# Nanobody mutations at the surface of a DUF960 protein

The target is a DUF960 domain-containing protein from Bacillota. The site considered here comprises a helix bearing hydrophobic and polar side chains, a neighbouring strand and nearby loops. The binder is a 119-residue nanobody (VHH).

Target sequence: MFDKENRYITRGINEKIDLQLQILLWSLVDNLKIEKDYLQVFKLSRAGDVINIEHTQEVPEYKSFIKINAKDLEFNEDIKIYVIDSGVYSTMLLPEEY

Starting nanobody: QVQLVESGGGLVQAGGSLRLSCAASGSISSRNIMGWYRQAPGKQRELVATIDSAGDTLYADSVKGRFTISRDNAKNTVYLQMNSLKPEDTAVYYCRHLNLRGNTGDIYWGQGTQVTVSS

Computed backbone of the complex, before any changes:
């Protein structure tokens, strides 16, 4: 699942999410130590100079929290991001783009 | 703490090539993401390219096919090979390092290196 050769992002992700954060989210999926669900959910929020990332999947159940010390990252709103494996390819997208 | 030192900038004619280097030193995690950003006068800083510790890369659309990012993990050094340079590539290029330890990440910047592409 989530083959590195067939990964895509949507226009919404390209416009709203710093590319370094995009790469981090892919890396979190790649380093997941348990069986991967087809849907990976990320909730990003900002508290001062810290970006909080909640990573979840439903089956098997997983939840983790990551803090990024990021004074200079452009990130002004709380945002939910999906990473979905469709079998042949995978896509990072906003929920409204699903 | 991580310190970043960029080198390789300079003046080049349009169509030419440059290779930037960024050497990282200090407490470098095995899980890190290195990249290049650039800032032209009067413009916002923009991402150029990134590479993670596994070698996976991403590029801004404006540089795809012309720029190549690579890394040497033994030297903790990231490179940006810039080919077919255009005047609009003129900017200060900054190295950026995201260092991830456990559930905490820290972001570091280099001092920047000037690239000037004359027409």
């Amino acid at each position: 699942m989530f083959d590195k050769e067939n990964r895509y992002i949507t226009r919404g992700i390209n416009e709203k999410i710093d590319l370094q954060l995009q790469i981090l989210l892919w890396s979190l999926v790649d380093n997941l130590k348990i069986e991967k669900d087809y849907l990976q959910v990320f909730k990003l929020s900002r508290a001062g100079d810290v970006i909080n990332i909640e990573h979840t999947q439903e089956v098997p159940e997983y939840k983790s929290f990551i803090k990024i010390n990021a004074k200079d990252l452009e990130f002004n709103e709380d945002i939910k991001i999906y990473v979905i494996d469709s079998g042949v390819y995978s896509t990072m997208l906003l929920p409204e783009e699903y | 703490q991580v310190q970043l030192v960029e080198s390789g900038g300079g003046l080049v004619q349009a169509g030419g090539s440059l290779r930037l280097s960024c050497a990282a030193s200090g407490s470098i995690s095995s899980r890190n993401i290195m990249g290049w950003y650039r800032q032209a006068p009067g413009k916002q800083r923009e991402l150029v390219a990134t590479i993670d510790s596994a070698g996976d890369t991403l590029y801004a659309d404006s540089v795809k096919g012309r720029f190549t990012i690579s890394r040497d993990n033994a030297k903790n050094t990231v490179y940006l090979q810039m080919n077919s340079l255009k005047p609009e590539d003129t900017a200060v290029y900054y190295c950026r390092h995201l260092n991830l330890r456990g559930n905490t990440g820290d972001i570091y910047w280099g001092q920047g290196t000037q690239v000037t592409v004359s027409s």

All structures and binding outcomes here are computed predictions, not measurements. Numbering is sequential along each chain and follows no antibody scheme. Each step mutates the baseline, meaning the best nanobody so far.

## 1. N103→R

N103 lies in the binder's CDR3 and has no assignable contacts, because the starting design cannot be placed reliably on the target. Arginine here is predicted to be harmful. Placement remains uncertain, leaving no structural explanation.

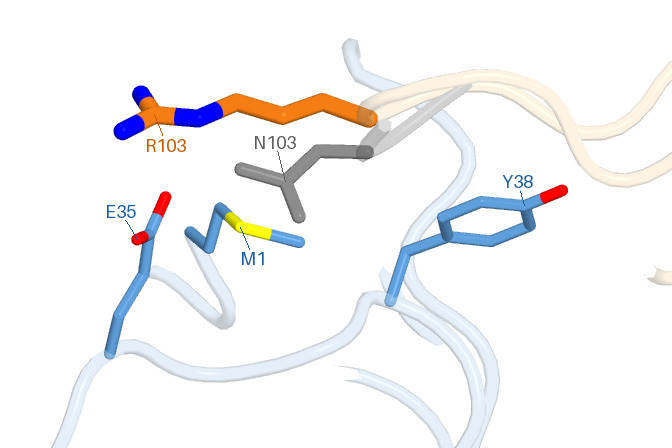
Overlay of N103→R near target M1, E35 and Y38, with the old side chain gray, the new one orange and target residues blue. The close-ups each come from a single predicted structure, whose polar contacts are dashed; the text goes by what most predictions agree on, which may be fewer bonds.

## 2. L100→F

CDR3 residue L100, also without known partners, becomes phenylalanine. The prediction is that this is harmful. No reliable complex emerges to show why, and the starting design remains the baseline.

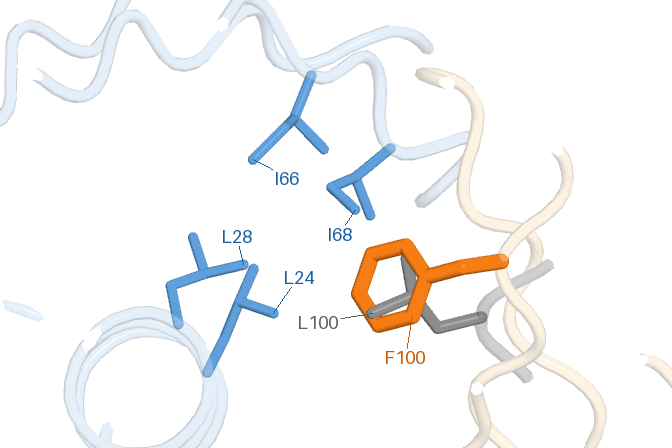
L100→F with target L24, L28, I66 and I68.

## 3. I107→S

Serine replaces I107, another CDR3 residue with undefined contacts. This mutation is predicted to be very helpful and enters the baseline. The nanobody now adopts a credible pose, with S107 resting against target A70 and hydrogen bonding to N69, backbone to backbone. A small polar residue may let the loop approach this strand more easily than a branched hydrophobic one.

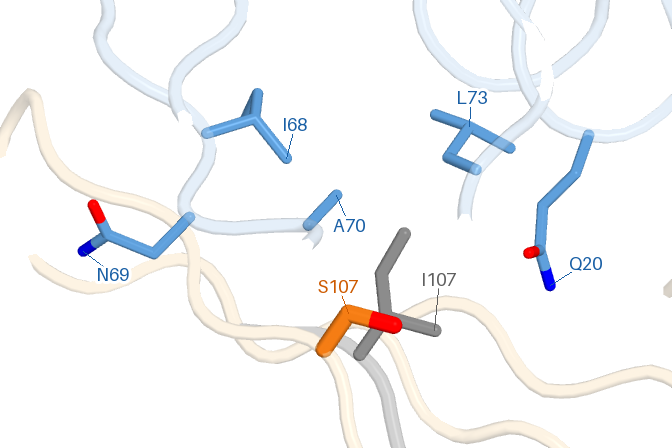
I107→S with target Q20, I68, N69, A70 and L73.

## 4. L98→E and L100→D

Two CDR3 leucines become acidic: L98, which grazes target L24 and I68, and L100, which lies against L24. Together the mutations are predicted to be harmless, but bring no gain and are not kept. The nanobody docks differently, with E98 against target I23 and D100 lacking a stable partner. The result therefore does not show that the original interface tolerates these charges.

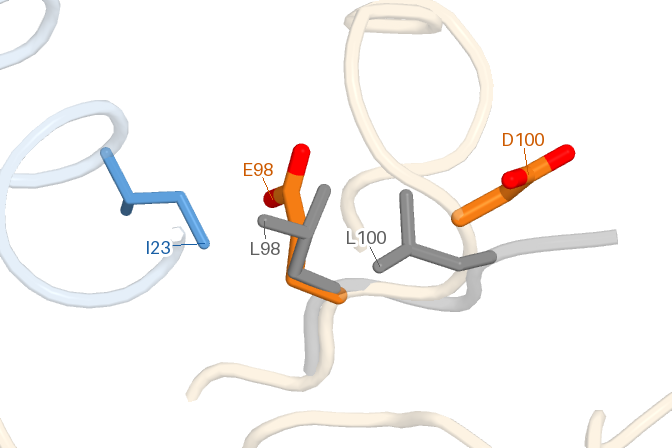
Overlay of L98→E and L100→D near target I23.

## 5. T50→Q

In CDR2, glutamine replaces T50, which contacts L19 and I23 on the target helix. It is predicted to be very harmful, and the complex is no longer well defined. A longer polar side chain probably fits poorly against this hydrophobic patch.

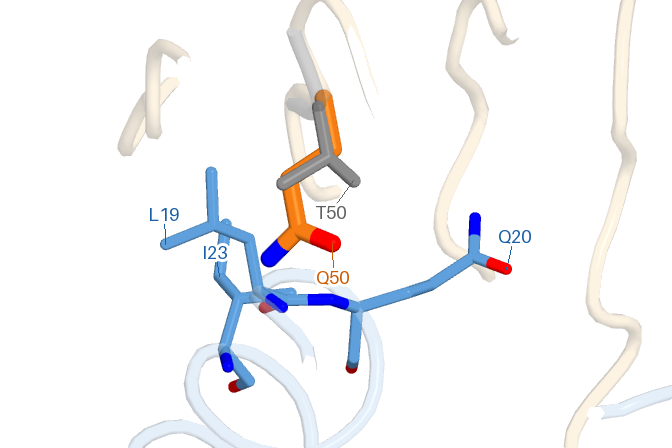
Overlay of T50→Q near target L19, Q20 and I23.

## 6. L98→E

Glutamate alone now replaces L98, which lightly touches target L24 and I68. The mutation is predicted to be strongly harmful. No dependable pose remains, perhaps because a carboxylate is costly to bury beside those side chains. The accompanying L100→D in step 4 may have made an alternative docking accessible.

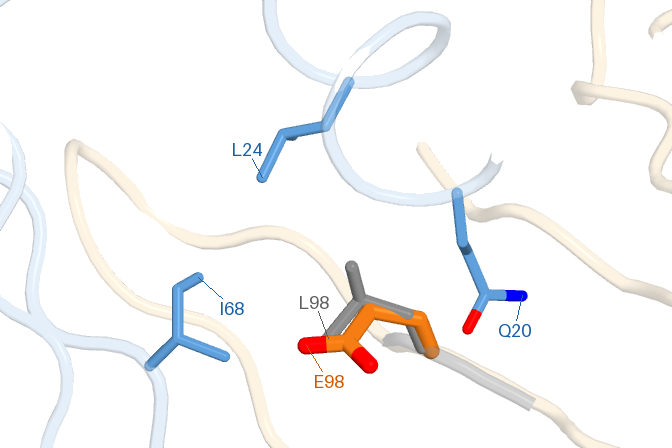
Overlay of L98→E near target Q20, L24 and I68.

## 7. T50→F

An aromatic ring takes the place of T50, next to target L19 and I23. This is predicted to be harmful. F50 meets target Q20 and I23, while binder I33 and L47 lose Q20 and binder D52 loses I23. Since both glutamine and phenylalanine fare worse than threonine, size may be the constraint here.

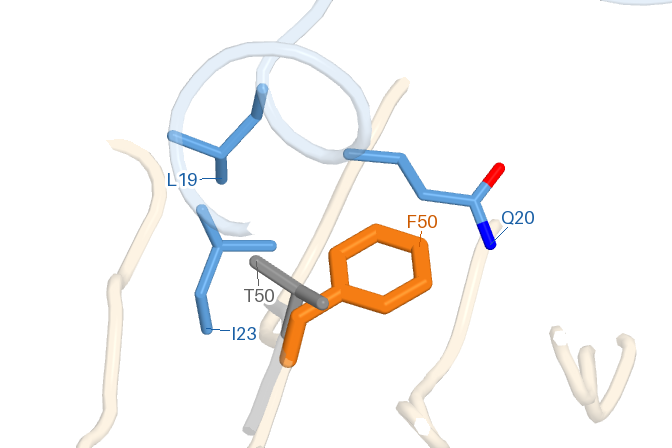
T50→F with target L19, Q20 and I23.

## 8. A54→G and D56→N

Both mutations fall in CDR2. A54 skims target K4, while D56 lies against K4 and forms a salt bridge with it, but also sits near the like-charged target D30. The pair is predicted to be very helpful and is carried forward.

The G54 backbone hydrogen bonds to target K4, and N56 stays against K4 while hydrogen bonding to D30. The neutral amide plausibly relieves repulsion, and glycine may ease the backbone's approach, but their contributions cannot be separated. The gain comes despite binder D52 nearing target D30, binder I33 and L47 losing target Q20, and binder T50 losing target L19.

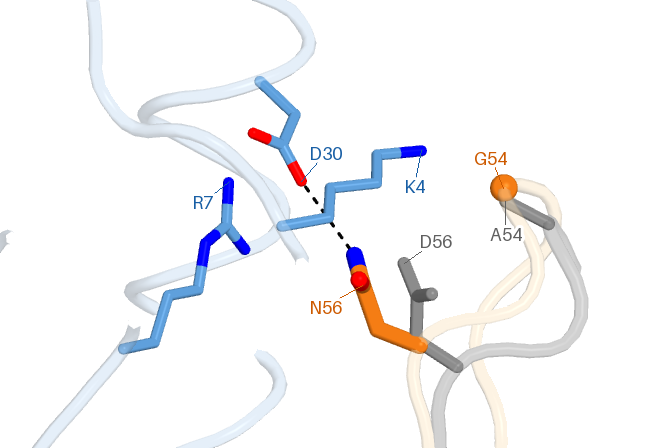
A54→G and D56→N with target K4, R7 and D30.

## 9. D106→K

This mutation reverses the charge of CDR3 residue D106, which hydrogen bonds to target N69. Lysine is predicted to be very harmful. The pose changes and K106 finds no lasting partner, possibly because its side chain cannot accept a hydrogen bond as aspartate can.

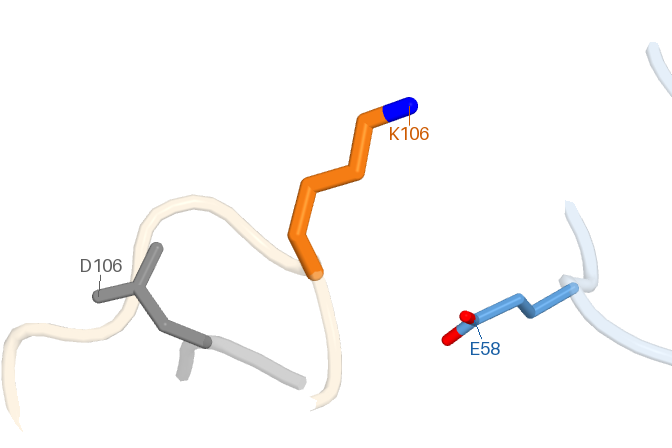
Overlay of D106→K near target E58.

## 10. T104→V

T104 in CDR3, only marginally in contact with target K67 and N69, becomes the similarly shaped valine. The exchange is predicted to be harmless, with no advantage, so the baseline stands. V104 makes the same slight contacts, and binder L47 regains target Q20. The threonine hydroxyl appears dispensable.

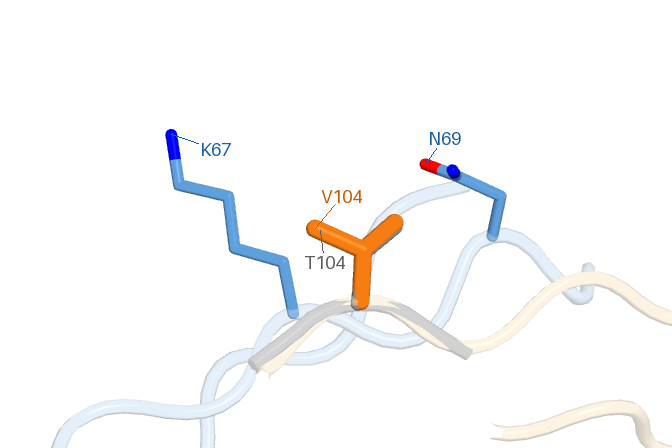
T104→V with target K67 and N69.

## 11. D52→S and S107→I

In CDR2, D52 touches target I23 and lies near the negative D30, while S107 in CDR3 now only brushes target N69 and A70. Mutating them to serine and isoleucine is predicted to be very harmful.

S52 scarcely reaches target I23 and S27, whereas I107 presses against I68, A70 and L73. Binder R96 trades its salt bridge with target D72 for a hydrogen bond to Q20, and binder L58 and L98 lose target Q22 and L24, respectively. Bulk at 107 may displace neighbouring contacts, consistent with step 3, although D52→S could also contribute.

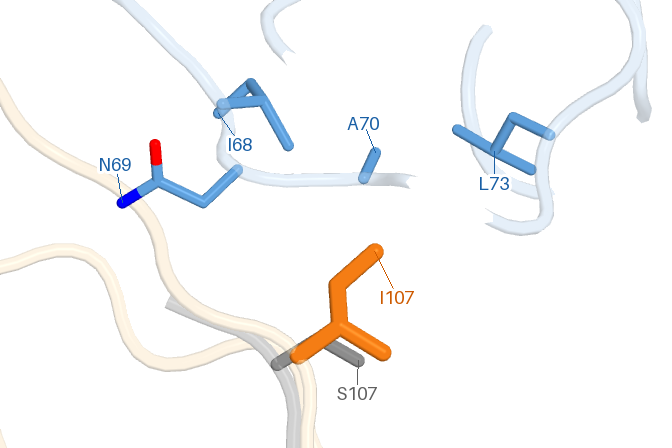
S107→I with target I68, N69, A70 and L73.

## 12. N103→M and S107→L

N103 leans on target F65 and pairs with the K67 backbone, while S107 is just within reach of target N69 and A70. Introducing methionine and leucine is predicted to be strongly harmful. M103 preserves the asparagine's contacts, and L107 meets target I68 and A70. Binder R96 gains a hydrogen bond to target Q20, but binder L100 loses target L24. Crowding at 107 is again plausible, though neither mutation is isolated.

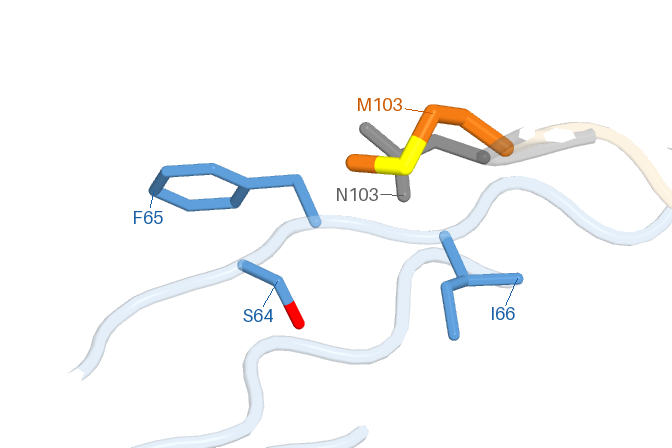
N103→M with target S64, F65 and I66.

## 13. N103→G

Glycine removes the side chain of N103, the neighbour of target F65 and backbone partner of K67. This is predicted to be very harmful, and the nanobody's placement becomes uncertain. Lost packing and added flexibility may both loosen the strand pairing.

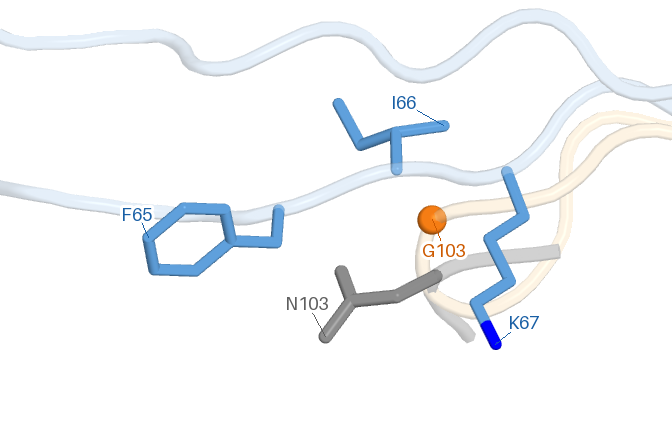
Overlay of N103→G near target F65, I66 and K67.

## 14. G105→N

Asparagine replaces G105 in CDR3, whose backbone hydrogen bonds to the backbones of target K67 and N69. The added side chain is predicted to be highly harmful. The nanobody docks another way, leaving N105 without a consistent contact. Close pairing with the strand may require glycine's small size or conformational freedom.

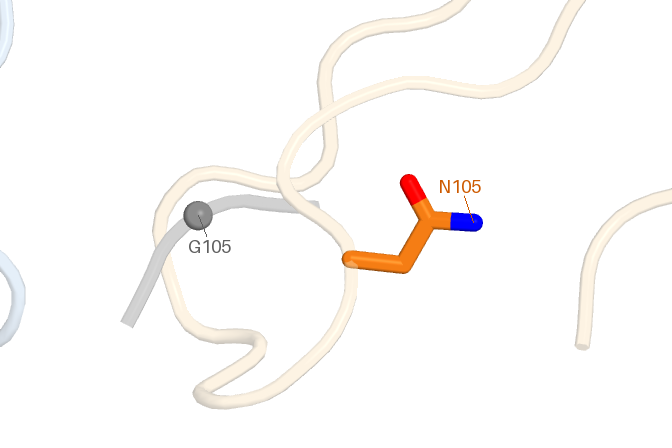
Overlay of G105→N, with no target residue near enough to draw.

## 15. L100→V and D106→L

These CDR3 mutations shorten L100, which contacts target L24, and remove the carboxylate of D106, the hydrogen-bonding partner of target N69. In combination they are predicted to be very harmful. In a different pose, V100 touches target Y82 and Y98 and hydrogen bonds to Y82 through its backbone, while L106 has no stable contact. Losing D106 may matter, as in step 9, but valine's share is unknown.

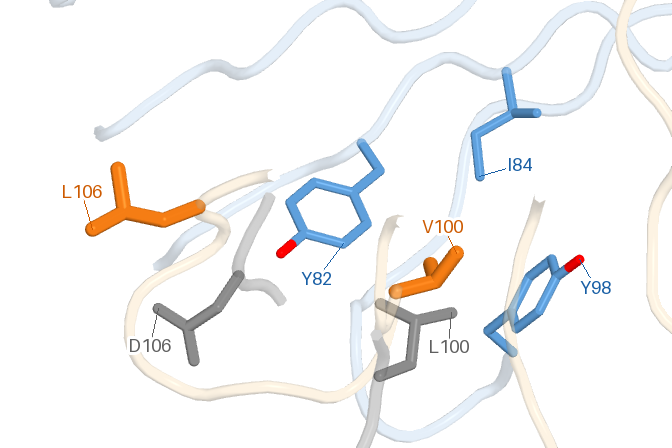
Overlay of L100→V and D106→L near target Y82, I84 and Y98.

## 16. N103→M and G105→P

Methionine and proline replace the residues that pair with the target backbone at K67 and N69, with N103 also touching target F65. The double mutation is predicted to be harmful. The binder relocates, so that the M103 backbone hydrogen bonds to target K80 and P105 meets L39 and Y82. Proline lacks a backbone NH and could disrupt the original pairing, although it is not tested alone.

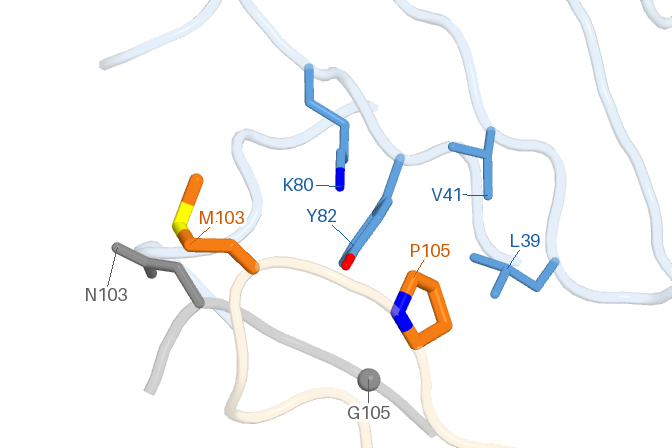
Overlay of N103→M and G105→P near target L39, V41, K80 and Y82.

## 17. I33→F

In CDR1, phenylalanine replaces I33, which sits against target I23 and L24. The ring is predicted to be harmless but no better, and is not adopted. F33 keeps those contacts and reaches target S27. Binder L47, T50 and L98 gain contact with target Q20, while binder Y37 and N56 lose their hydrogen bonds to target Q20 and D30, and binder L98 leaves target L24. Gains and losses may roughly cancel.

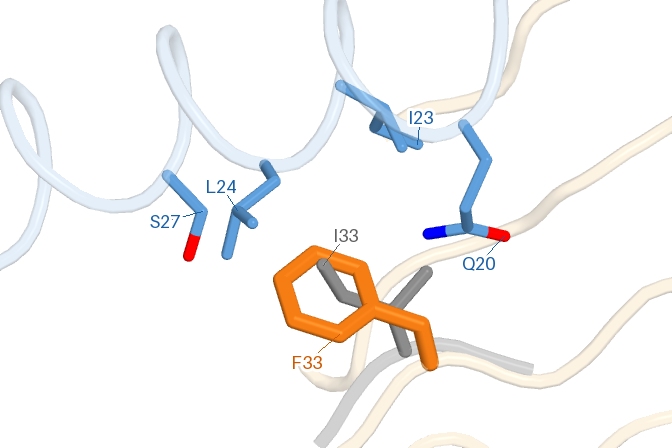
I33→F with target Q20, I23, L24 and S27.

## 18. R96→L and G105→L

Leucines replace CDR3 residues R96, which forms a salt bridge with target D72, and G105, which pairs with target K67 and N69. This step is predicted to be very harmful. In the altered pose, L96 contacts target I23, while L105 touches Q20 and A70 and retains backbone pairing only with N69. The lost salt bridge, added bulk at 105, or both could be responsible.

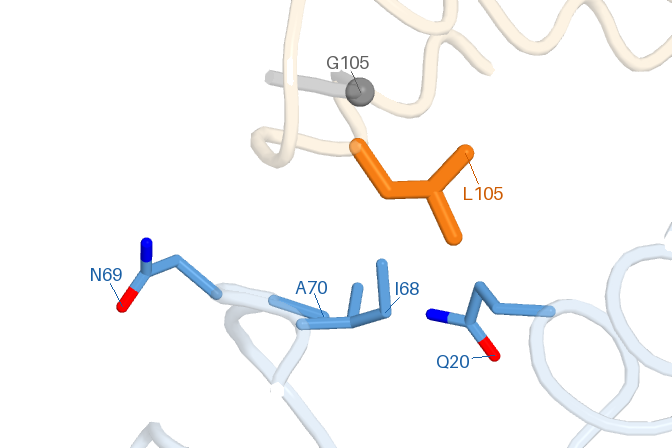
Overlay of G105→L near target Q20, I68, N69 and A70.

## 19. N103→P

Proline replaces N103, beside target F65 and paired with K67. It is predicted to be strongly harmful. The pose shifts, P103 holds no steady contact, and binder N56 loses its hydrogen bond to target D30. Proline's rigid ring and missing NH probably prevent the strand pairing.

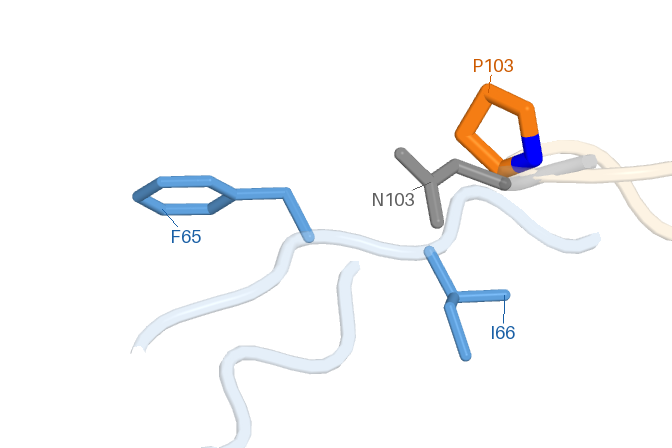
N103→P with target F65 and I66.

## The resulting design and the target's preferences

The best design is the baseline from step 8, carrying A54→G, D56→N and I107→S. It is predicted to bind far better than the start, through a confidently modelled interface.

Final nanobody: QVQLVESGGGLVQAGGSLRLSCAASGSISSRNIMGWYRQAPGKQRELVATIDSGGNTLYADSVKGRFTISRDNAKNTVYLQMNSLKPEDTAVYYCRHLNLRGNTGDSYWGQGTQVTVSS

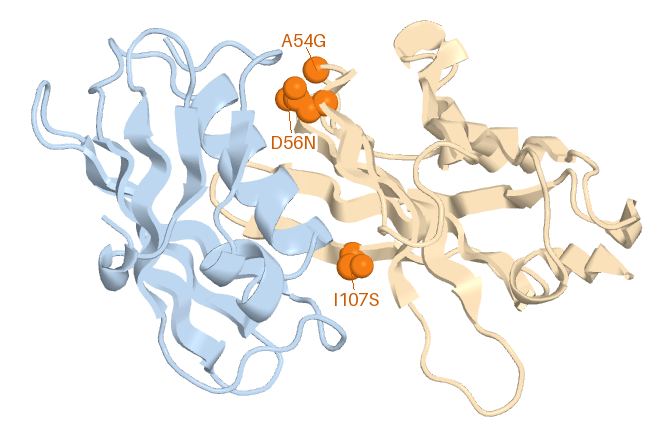
The final complex, with the target pale blue, the binder pale orange and side chains that differ from the start as orange spheres.

The predictions favor a CDR3 that runs closely along the target strand. Binder N103 and G105 supply backbone pairing, with N103 also resting on target F65, while binder D106 hydrogen bonds to target N69 and binder R96 forms a salt bridge with target D72.

The target helix calls for largely hydrophobic cover over L19, I23 and L24, provided by binder I33, L47, T50, L58, L98 and L100, with position 33 also accepting phenylalanine. Binder D52 touches target I23, and binder Y37 hydrogen bonds to target Q20. Near target K4 and D30, glycine at 54 together with a neutral amide at 56 is preferred.

Overall, the predictions favor small side chains at binder positions 50 and 107, asparagine at 103, glycine at 105 and aspartate at 106. They disfavor added bulk at 50, 105 or 107, a lone acidic substitution at 98, glycine or proline at 103, and charge reversal at 106.